Client: Which surface of the target does this minibinder cover? The target is a DNA binding protein from Betaproteobacteria, and the binder has 79 residues.

Target sequence: MPPEPPASCSDAPVWLLNSPIITTNGLFRCRTISLDEARALVAEQGFESAIGHALTATVLSDLLAIDCPVRRFEFQQAQGQLAIVFRLAQRIAEGLVLHDRAAIEKVGYSFLLLSREE

Starting binder: GPKIPEIPDYGVVIKKKNGRYFALQLREETDENGERRRAYRVASFDDPEDVFMLDFEPELRTEDKEEAIKFFKELIEKN

The two are predicted to dock like this:
Amino acid sequence: MPPEPPASCSDAPVWLLNSPIITTNGLFRCRTISLDEARALVAEQGFESAIGHALTATVLSDLLAIDCPVRRFEFQQAQGQLAIVFRLAQRIAEGLVLHDRAAIEKVGYSFLLLSREE
Amino acid sequence: GPKIPEIPDYGVVIKKKNGRYFALQLREETDENGERRRAYRVASFDDPEDVFMLDFEPELRTEDKEEAIKFFKELIEKN
């Protein structure tokens, strides 16, 4: 059963995304955050997944120390919702699986914190 | 009209309008002498992936916040 939409944006879970991430007209604020910051946000607020690919979900689960489900969901960010956008820095060859933290670090990654202002 | 939100250090404010993306960024740069300075960068994009390229090529680069905000707003209105 999917969770009910939050009534208050300040206590809502953070959403996990993997591009494209701005689907509605609006005004947004975005900044780079560290792995430690991303882990802290998830730990404090909980998360919802909009990660539609198993490889991405596996990598993100390892990085954030969570169980990120695969969920094909078109996230439309409401004012006050926070999203963490995960991006791998390199294209992954077909068939490769990134189960090893050392391999993930060699590929490189980044996290962006995205909020909607309007 | 809508207010421009506080521009984050090392981040970007993004306006999406009519399938186009507009970015206003405050970025710390290191000059040839190793001195750090902050500059505002403004650009527009058709591809959502380009808006998250933190080292994008600006249509305007300025250290003047008011100039950057004005250019950002005018760029949005023009498109």

Consultant: It covers an exposed strand, target G26 to T32, and the preceding loop, P20 to N25. The binder's first strand pairs with that edge, with backbone hydrogen bonds from its V12, I14 and K16 to target C30, F28 and G26 respectively. Its first helix lies near the loop. Every structure and binding effect here is a computer prediction rather than a measurement.

Client: Binder K15, in the first strand, rests against target L27. Where does K15D land relative to the starting design?

Consultant: Below it, in the predictions. Aspartate still touches L27, but the salt bridge from binder E49 to target R87 disappears. A short, charged side chain probably suits leucine less well than lysine's long hydrocarbon stem. The start remains the working design.

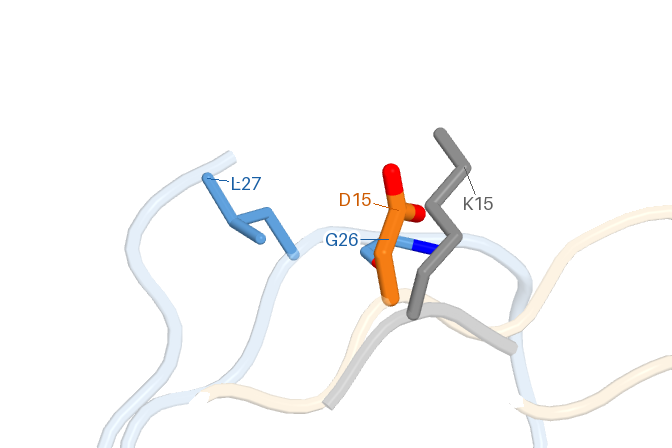
K15D beside target G26 and L27, with the old side chain gray, the new one orange and target residues blue. Dashes in these pictures mark polar contacts in a single prediction; a bond that most other predictions lack is treated as absent in the text.

Client: Binder V13 also leans on target L27. Does V13R leave binding unchanged?

Consultant: No, predicted binding drops sharply. The variant has no reliable bound arrangement, so its contacts are unknown. Arginine may be too long and polar for the space valine fills.

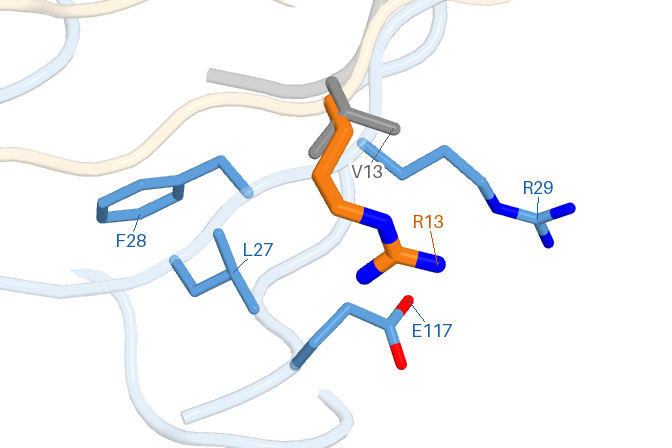
V13R overlaid on the earlier design's pose, with target L27, F28, R29 and E117.

Client: Binder G11, in the same strand, only grazes target C30 and R31. How would you categorise G11L?

Consultant: As affinity-reducing, by prediction. Leucine meets target R29 and the binder shifts. Binder Y10 takes over from V12 in pairing with target C30, binder D9 gains a salt bridge to target R31, and binder P8 leaves R29. The added bulk seems hard to fit into the original alignment.

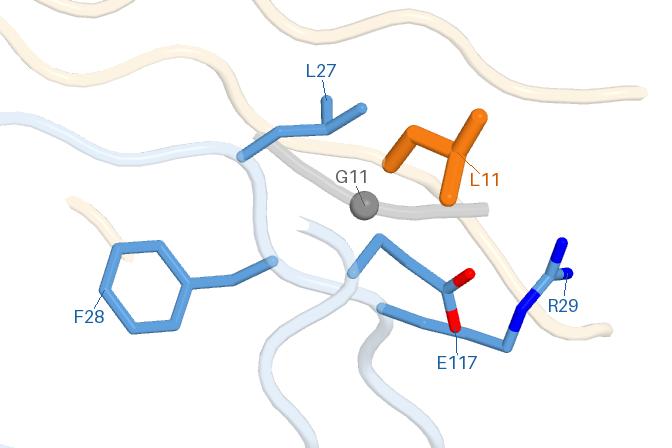
G11L with the old binder overlaid on the new pose, showing target L27, F28, R29 and E117.

Client: Further along the strand, binder K17 just brushes target N25. What's the verdict on K17Y?

Consultant: Neutral, with computed binding about the same. Tyrosine makes equally little contact with N25, and binder P8 loses its contact with target R29. The working design keeps lysine.

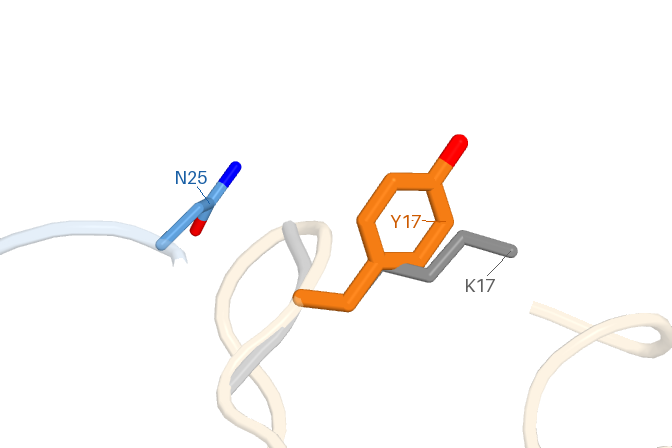
K17Y next to target N25.

Client: Binder K16 lies across target I22, T23, T24 and N25, besides its backbone bond to G26. Can you summarise the consequence of K16Q?

Consultant: Essentially unaltered binding is predicted. Glutamine retains the I22 contact and the G26 bond, and hydrogen bonds to the backbone of N25, while binder N18 also bonds to N25. These polar contacts may offset the lost packing.

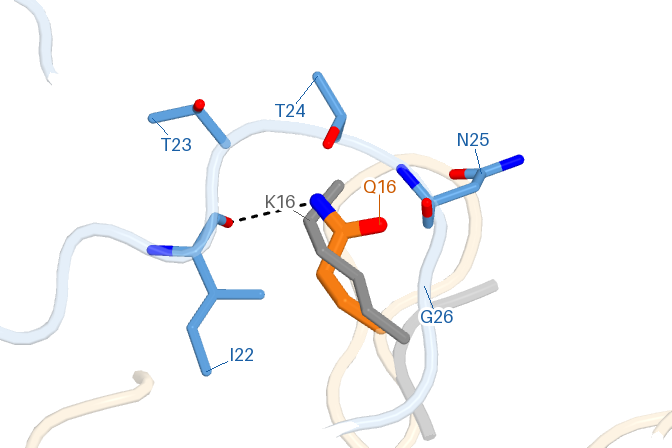
K16Q with target I22, T23, T24, N25 and G26.

Client: In the first helix, binder F52 nestles against target I22, C30 and L112. Where does F52Y land relative to the working design?

Consultant: On par, as modelled. Tyrosine sits against target I21 and L112, apparently exchanging one set of hydrophobic contacts for a comparable one.

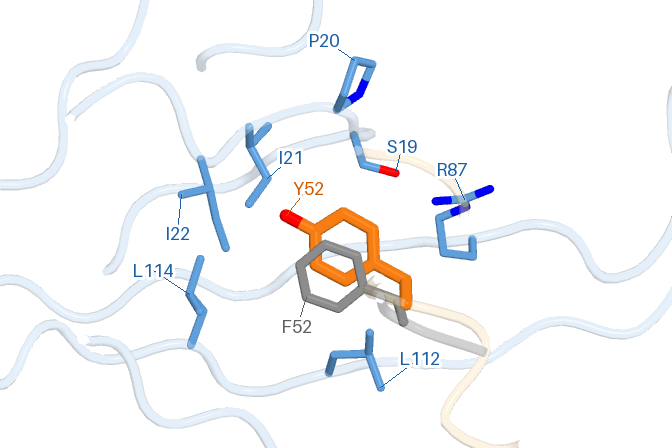
F52Y among target S19, P20, I21, I22, R87, L112 and L114.

Client: Binder E49, on that helix, forms the salt bridge with target R87. Does E49D leave binding unchanged?

Consultant: Yes, predicted binding holds roughly steady. The shorter aspartate has no lasting target contact, and packing is lost between binder V12 and target C30 and between binder F52 and target L112. The bridge therefore seems to contribute little, as is common where water competes for the charges.

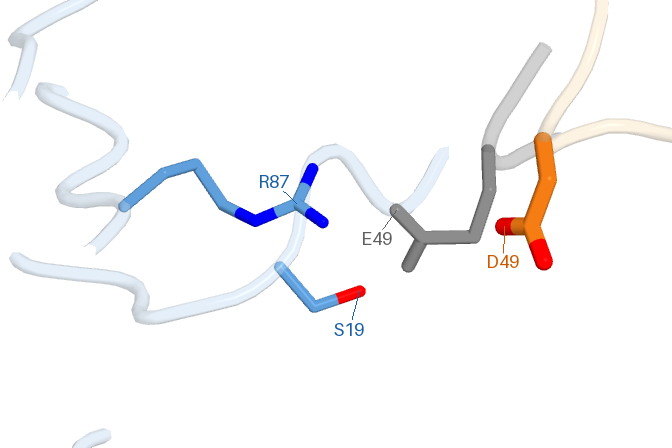
E49D with target S19 and R87.

Client: Back at binder K15, which rests on target L27, which category fits K15Y?

Consultant: Affinity-enhancing, according to the predictions, so it joins the working design. Tyrosine covers target G26 as well as L27, and binder K16 and N18 gain hydrogen bonds to target N25. Glycine has no side chain, which plausibly leaves room for a flat ring to lie against the strand.

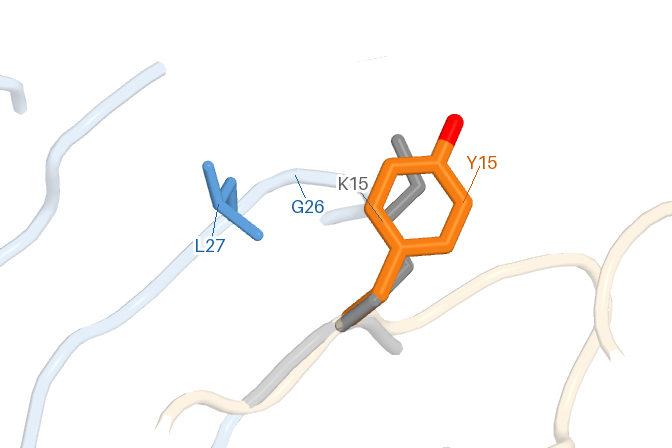
K15Y beside target G26 and L27.

Client: With Y15 in place, binder G11 still only skims target C30 and R31. What's the verdict on G11L now?

Consultant: Strongly unfavourable, with much weaker predicted binding. Leucine again meets target R29, and binder P8 again loses it. Binder P5 also leaves target E117, and binder K16 loses its bond to target N25. Leucine may be crowding out the binder loop that precedes the strand.

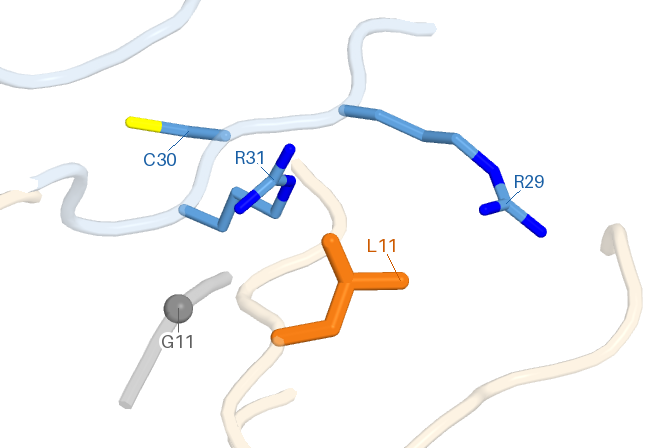
G11L with target R29, C30 and R31.

Client: Binder Y15 now spans target G26 and L27. How would you sum up Y15N?

Consultant: Reduced binding is expected. Asparagine touches only L27. Binder K16 and N18 lose their bonds to target N25, although K16 finds the backbone of target I22 and T23. The small amide probably cannot replace the ring's broad surface.

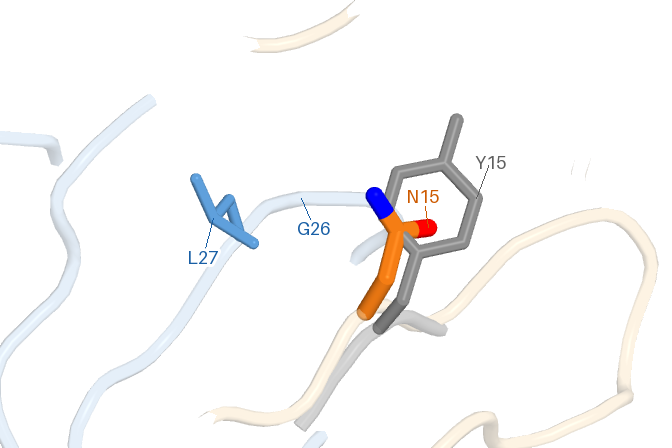
Y15N beside target G26 and L27.

Client: In the working design, binder F52 contacts target P20, I22, C30 and L112. Where does F52S land?

Consultant: About level, in the predictions, even though serine makes no persistent target contact. The contacts don't explain why losing so much packing costs so little. Phenylalanine stays.

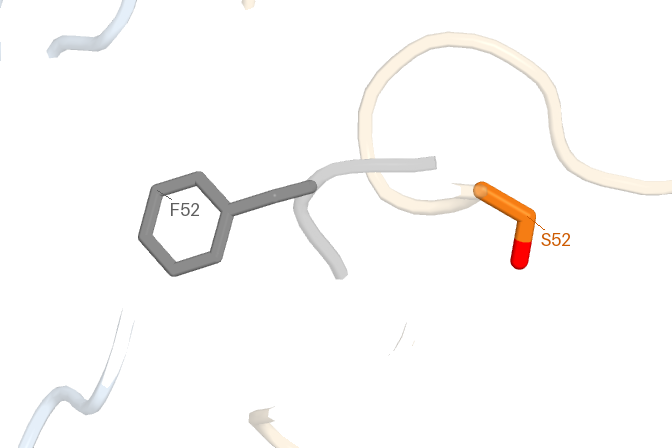
F52S with the old binder overlaid on the new pose, and no target residue near enough to draw.

Client: Binder L54, in a loop, scarcely reaches target T32. Does L54V leave binding unchanged?

Consultant: Yes, computed binding is much the same. Valine has no stable contact with the target, and there is probably little to lose at such a peripheral position.

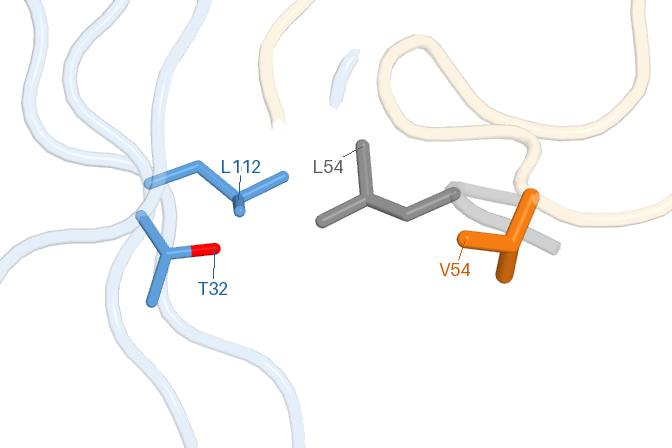
L54V with target T32 and L112.

Client: Binder E49 currently sits against target P20. How do you classify E49L?

Consultant: As affinity-neutral in the predictions. Leucine also rests on P20, and the backbone of binder F52 gains a hydrogen bond to target R87. This again suggests that the glutamate is dispensable.

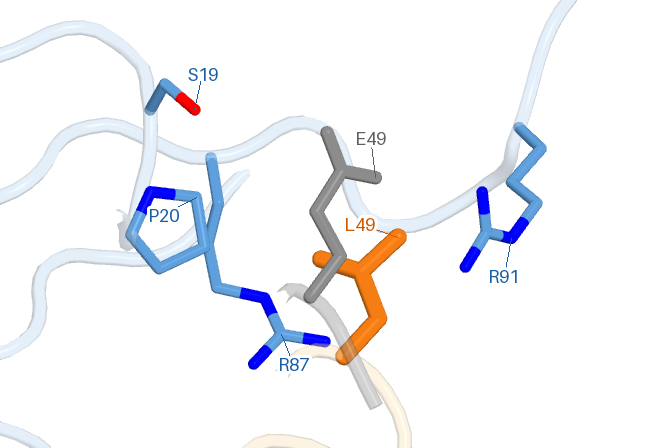
E49L among target S19, P20, R87 and R91.

Client: Returning to binder Y15, over target G26 and L27, what's the verdict on Y15Q?

Consultant: Unfavourable, with weaker modelled binding. Glutamine touches L27 and hydrogen bonds to the G26 backbone, while binder N18 loses its bond to target N25. Given the results with lysine, aspartate and asparagine, covering this patch seems worth more than adding a polar contact.

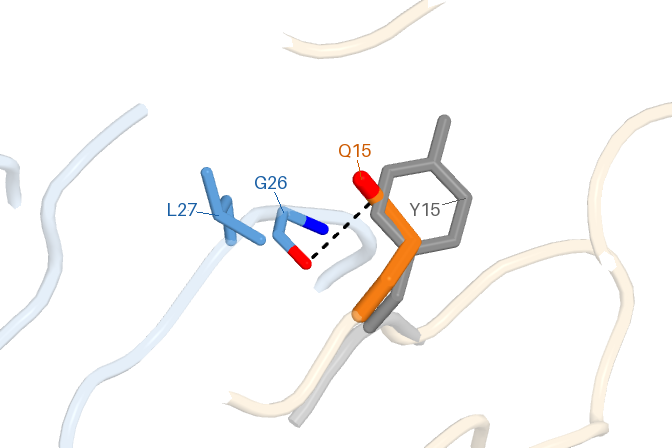
Y15Q beside target G26 and L27.

Client: Binder P48, in the first helix, has only a glancing contact with target P20. What is the binding consequence of P48E?

Consultant: Enhanced binding is predicted, and the working design becomes K15Y/P48E. Glutamate lies against target I21 and hydrogen bonds to the backbone of I21 and I22. Binder F52 trades target P20 for I21, and binder K16 trades its bond to target N25 for one to the I22 backbone. The carboxylate likely satisfies exposed backbone NH groups in the loop, which proline's side chain cannot do.

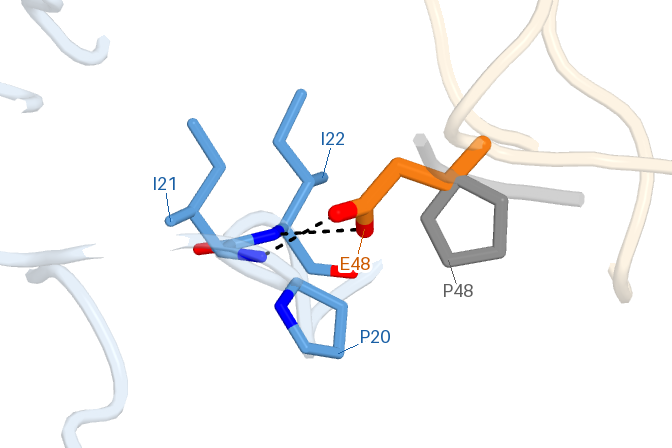
P48E with target P20, I21 and I22.

Client: Binder I14 presses on target I22 and pairs with the backbone of target F28. Where does I14T land?

Consultant: Far below the working design, by prediction. Threonine keeps both contacts, but binder E48 loses its bond to target I21, and binder F52 slips from I21 to target P20. A smaller, more polar side chain probably supports the hydrophobic cluster around I22 poorly, even with the strand still paired.

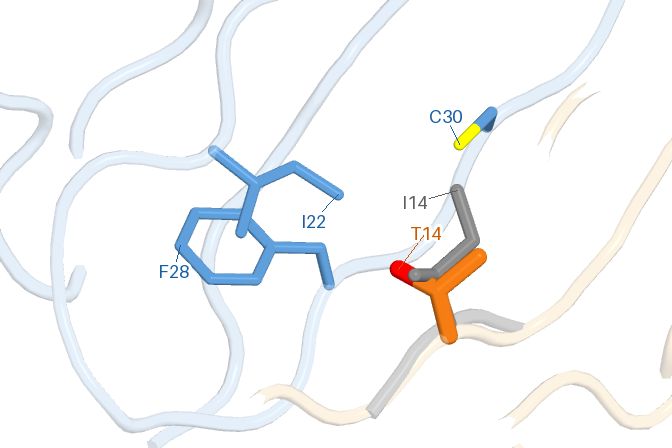
I14T with target I22, F28 and C30.

Client: Binder K17 still hardly touches target N25. With Y15 and E48 present, does K17Y leave binding unchanged?

Consultant: No, predicted binding goes up, and the working design takes this replacement. Tyrosine remains at the fringe of N25, and binder K16 stops packing against that residue, so the contacts don't account for the gain. Since the same replacement is neutral in the starting design, its effect appears to depend on the rest of the binder.

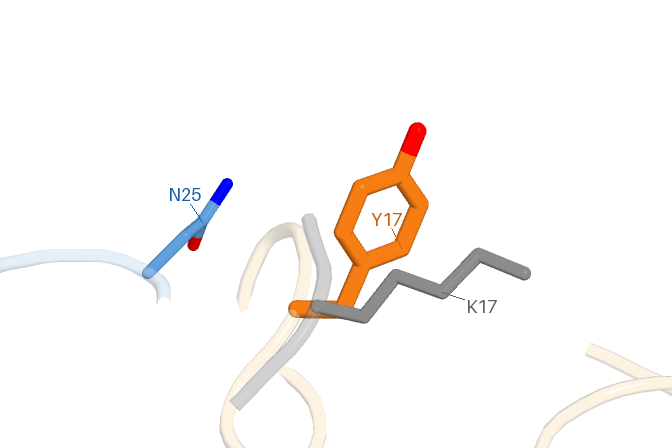
K17Y next to target N25.

Client: Binder E49 now makes only faint contact with target R87. How would you categorise E49Y?

Consultant: As strongly affinity-reducing, in the computed comparison. Tyrosine reaches target R91, and binder F52 moves from target I21 to P20. Aspartate and leucine are tolerated here in earlier designs, so the lost charge is an unlikely culprit. The large ring may instead disturb how the helix meets the loop.

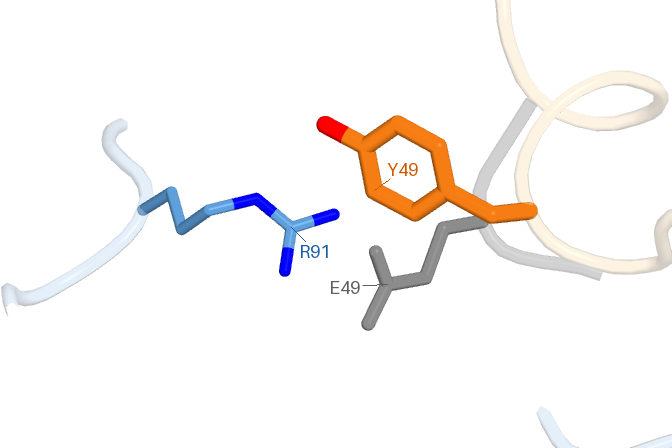
E49Y next to target R91.

Client: Binder V12 meets target C30 through both its backbone and its side chain. What's the verdict on V12T?

Consultant: Neutral, with predicted binding about unchanged. Threonine gives up the packing but keeps the backbone bond. Both residues are beta-branched and suit strands, which may be what matters here. Valine stays.

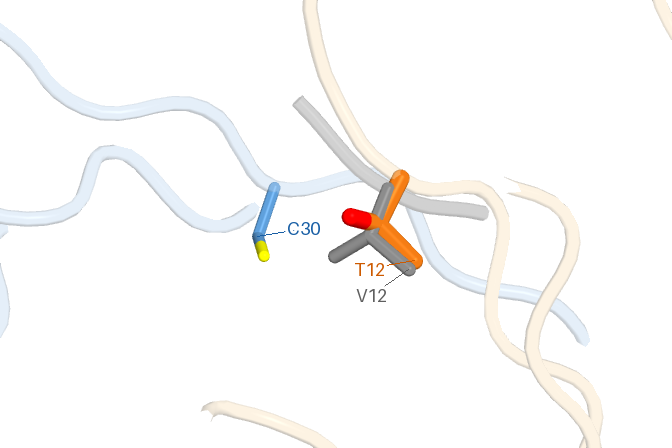
V12T next to target C30.

Client: Which design comes out best overall?

Consultant: K15Y/K17Y/P48E, which is predicted to bind far better than the start and has a confidently modelled interface.

Its sequence is: GPKIPEIPDYGVVIYKYNGRYFALQLREETDENGERRRAYRVASFDDEEDVFMLDFEPELRTEDKEEAIKFFKELIEKN

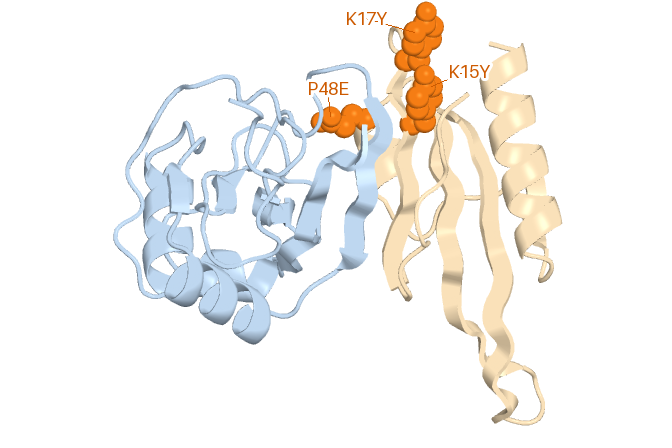
The whole final complex, with the target pale blue, the binder pale orange and the side chains of K15Y/K17Y/P48E as orange spheres.

Client: So what does this target want from a binder?

Consultant: The predictions favour a strand whose positions 12, 14 and 16 pair with the backbone of target C30, F28 and G26. Along it they favour hydrophobic V13 and I14 against target L27 and I22, and tyrosine at 15 over target G26 and L27. In the helix they favour glutamate at 48, bonded to the backbone of target I21 and I22. Tyrosine at 17 helps once Y15 and E48 are present, for unclear reasons.

Binder positions 12, 16, 52 and 54 tolerate the replacements tried, and the salt bridge to target R87 looks optional. The predictions argue against leucine in place of G11, arginine at 13, threonine at 14, aspartate or an amide side chain at 15, and tyrosine at 49.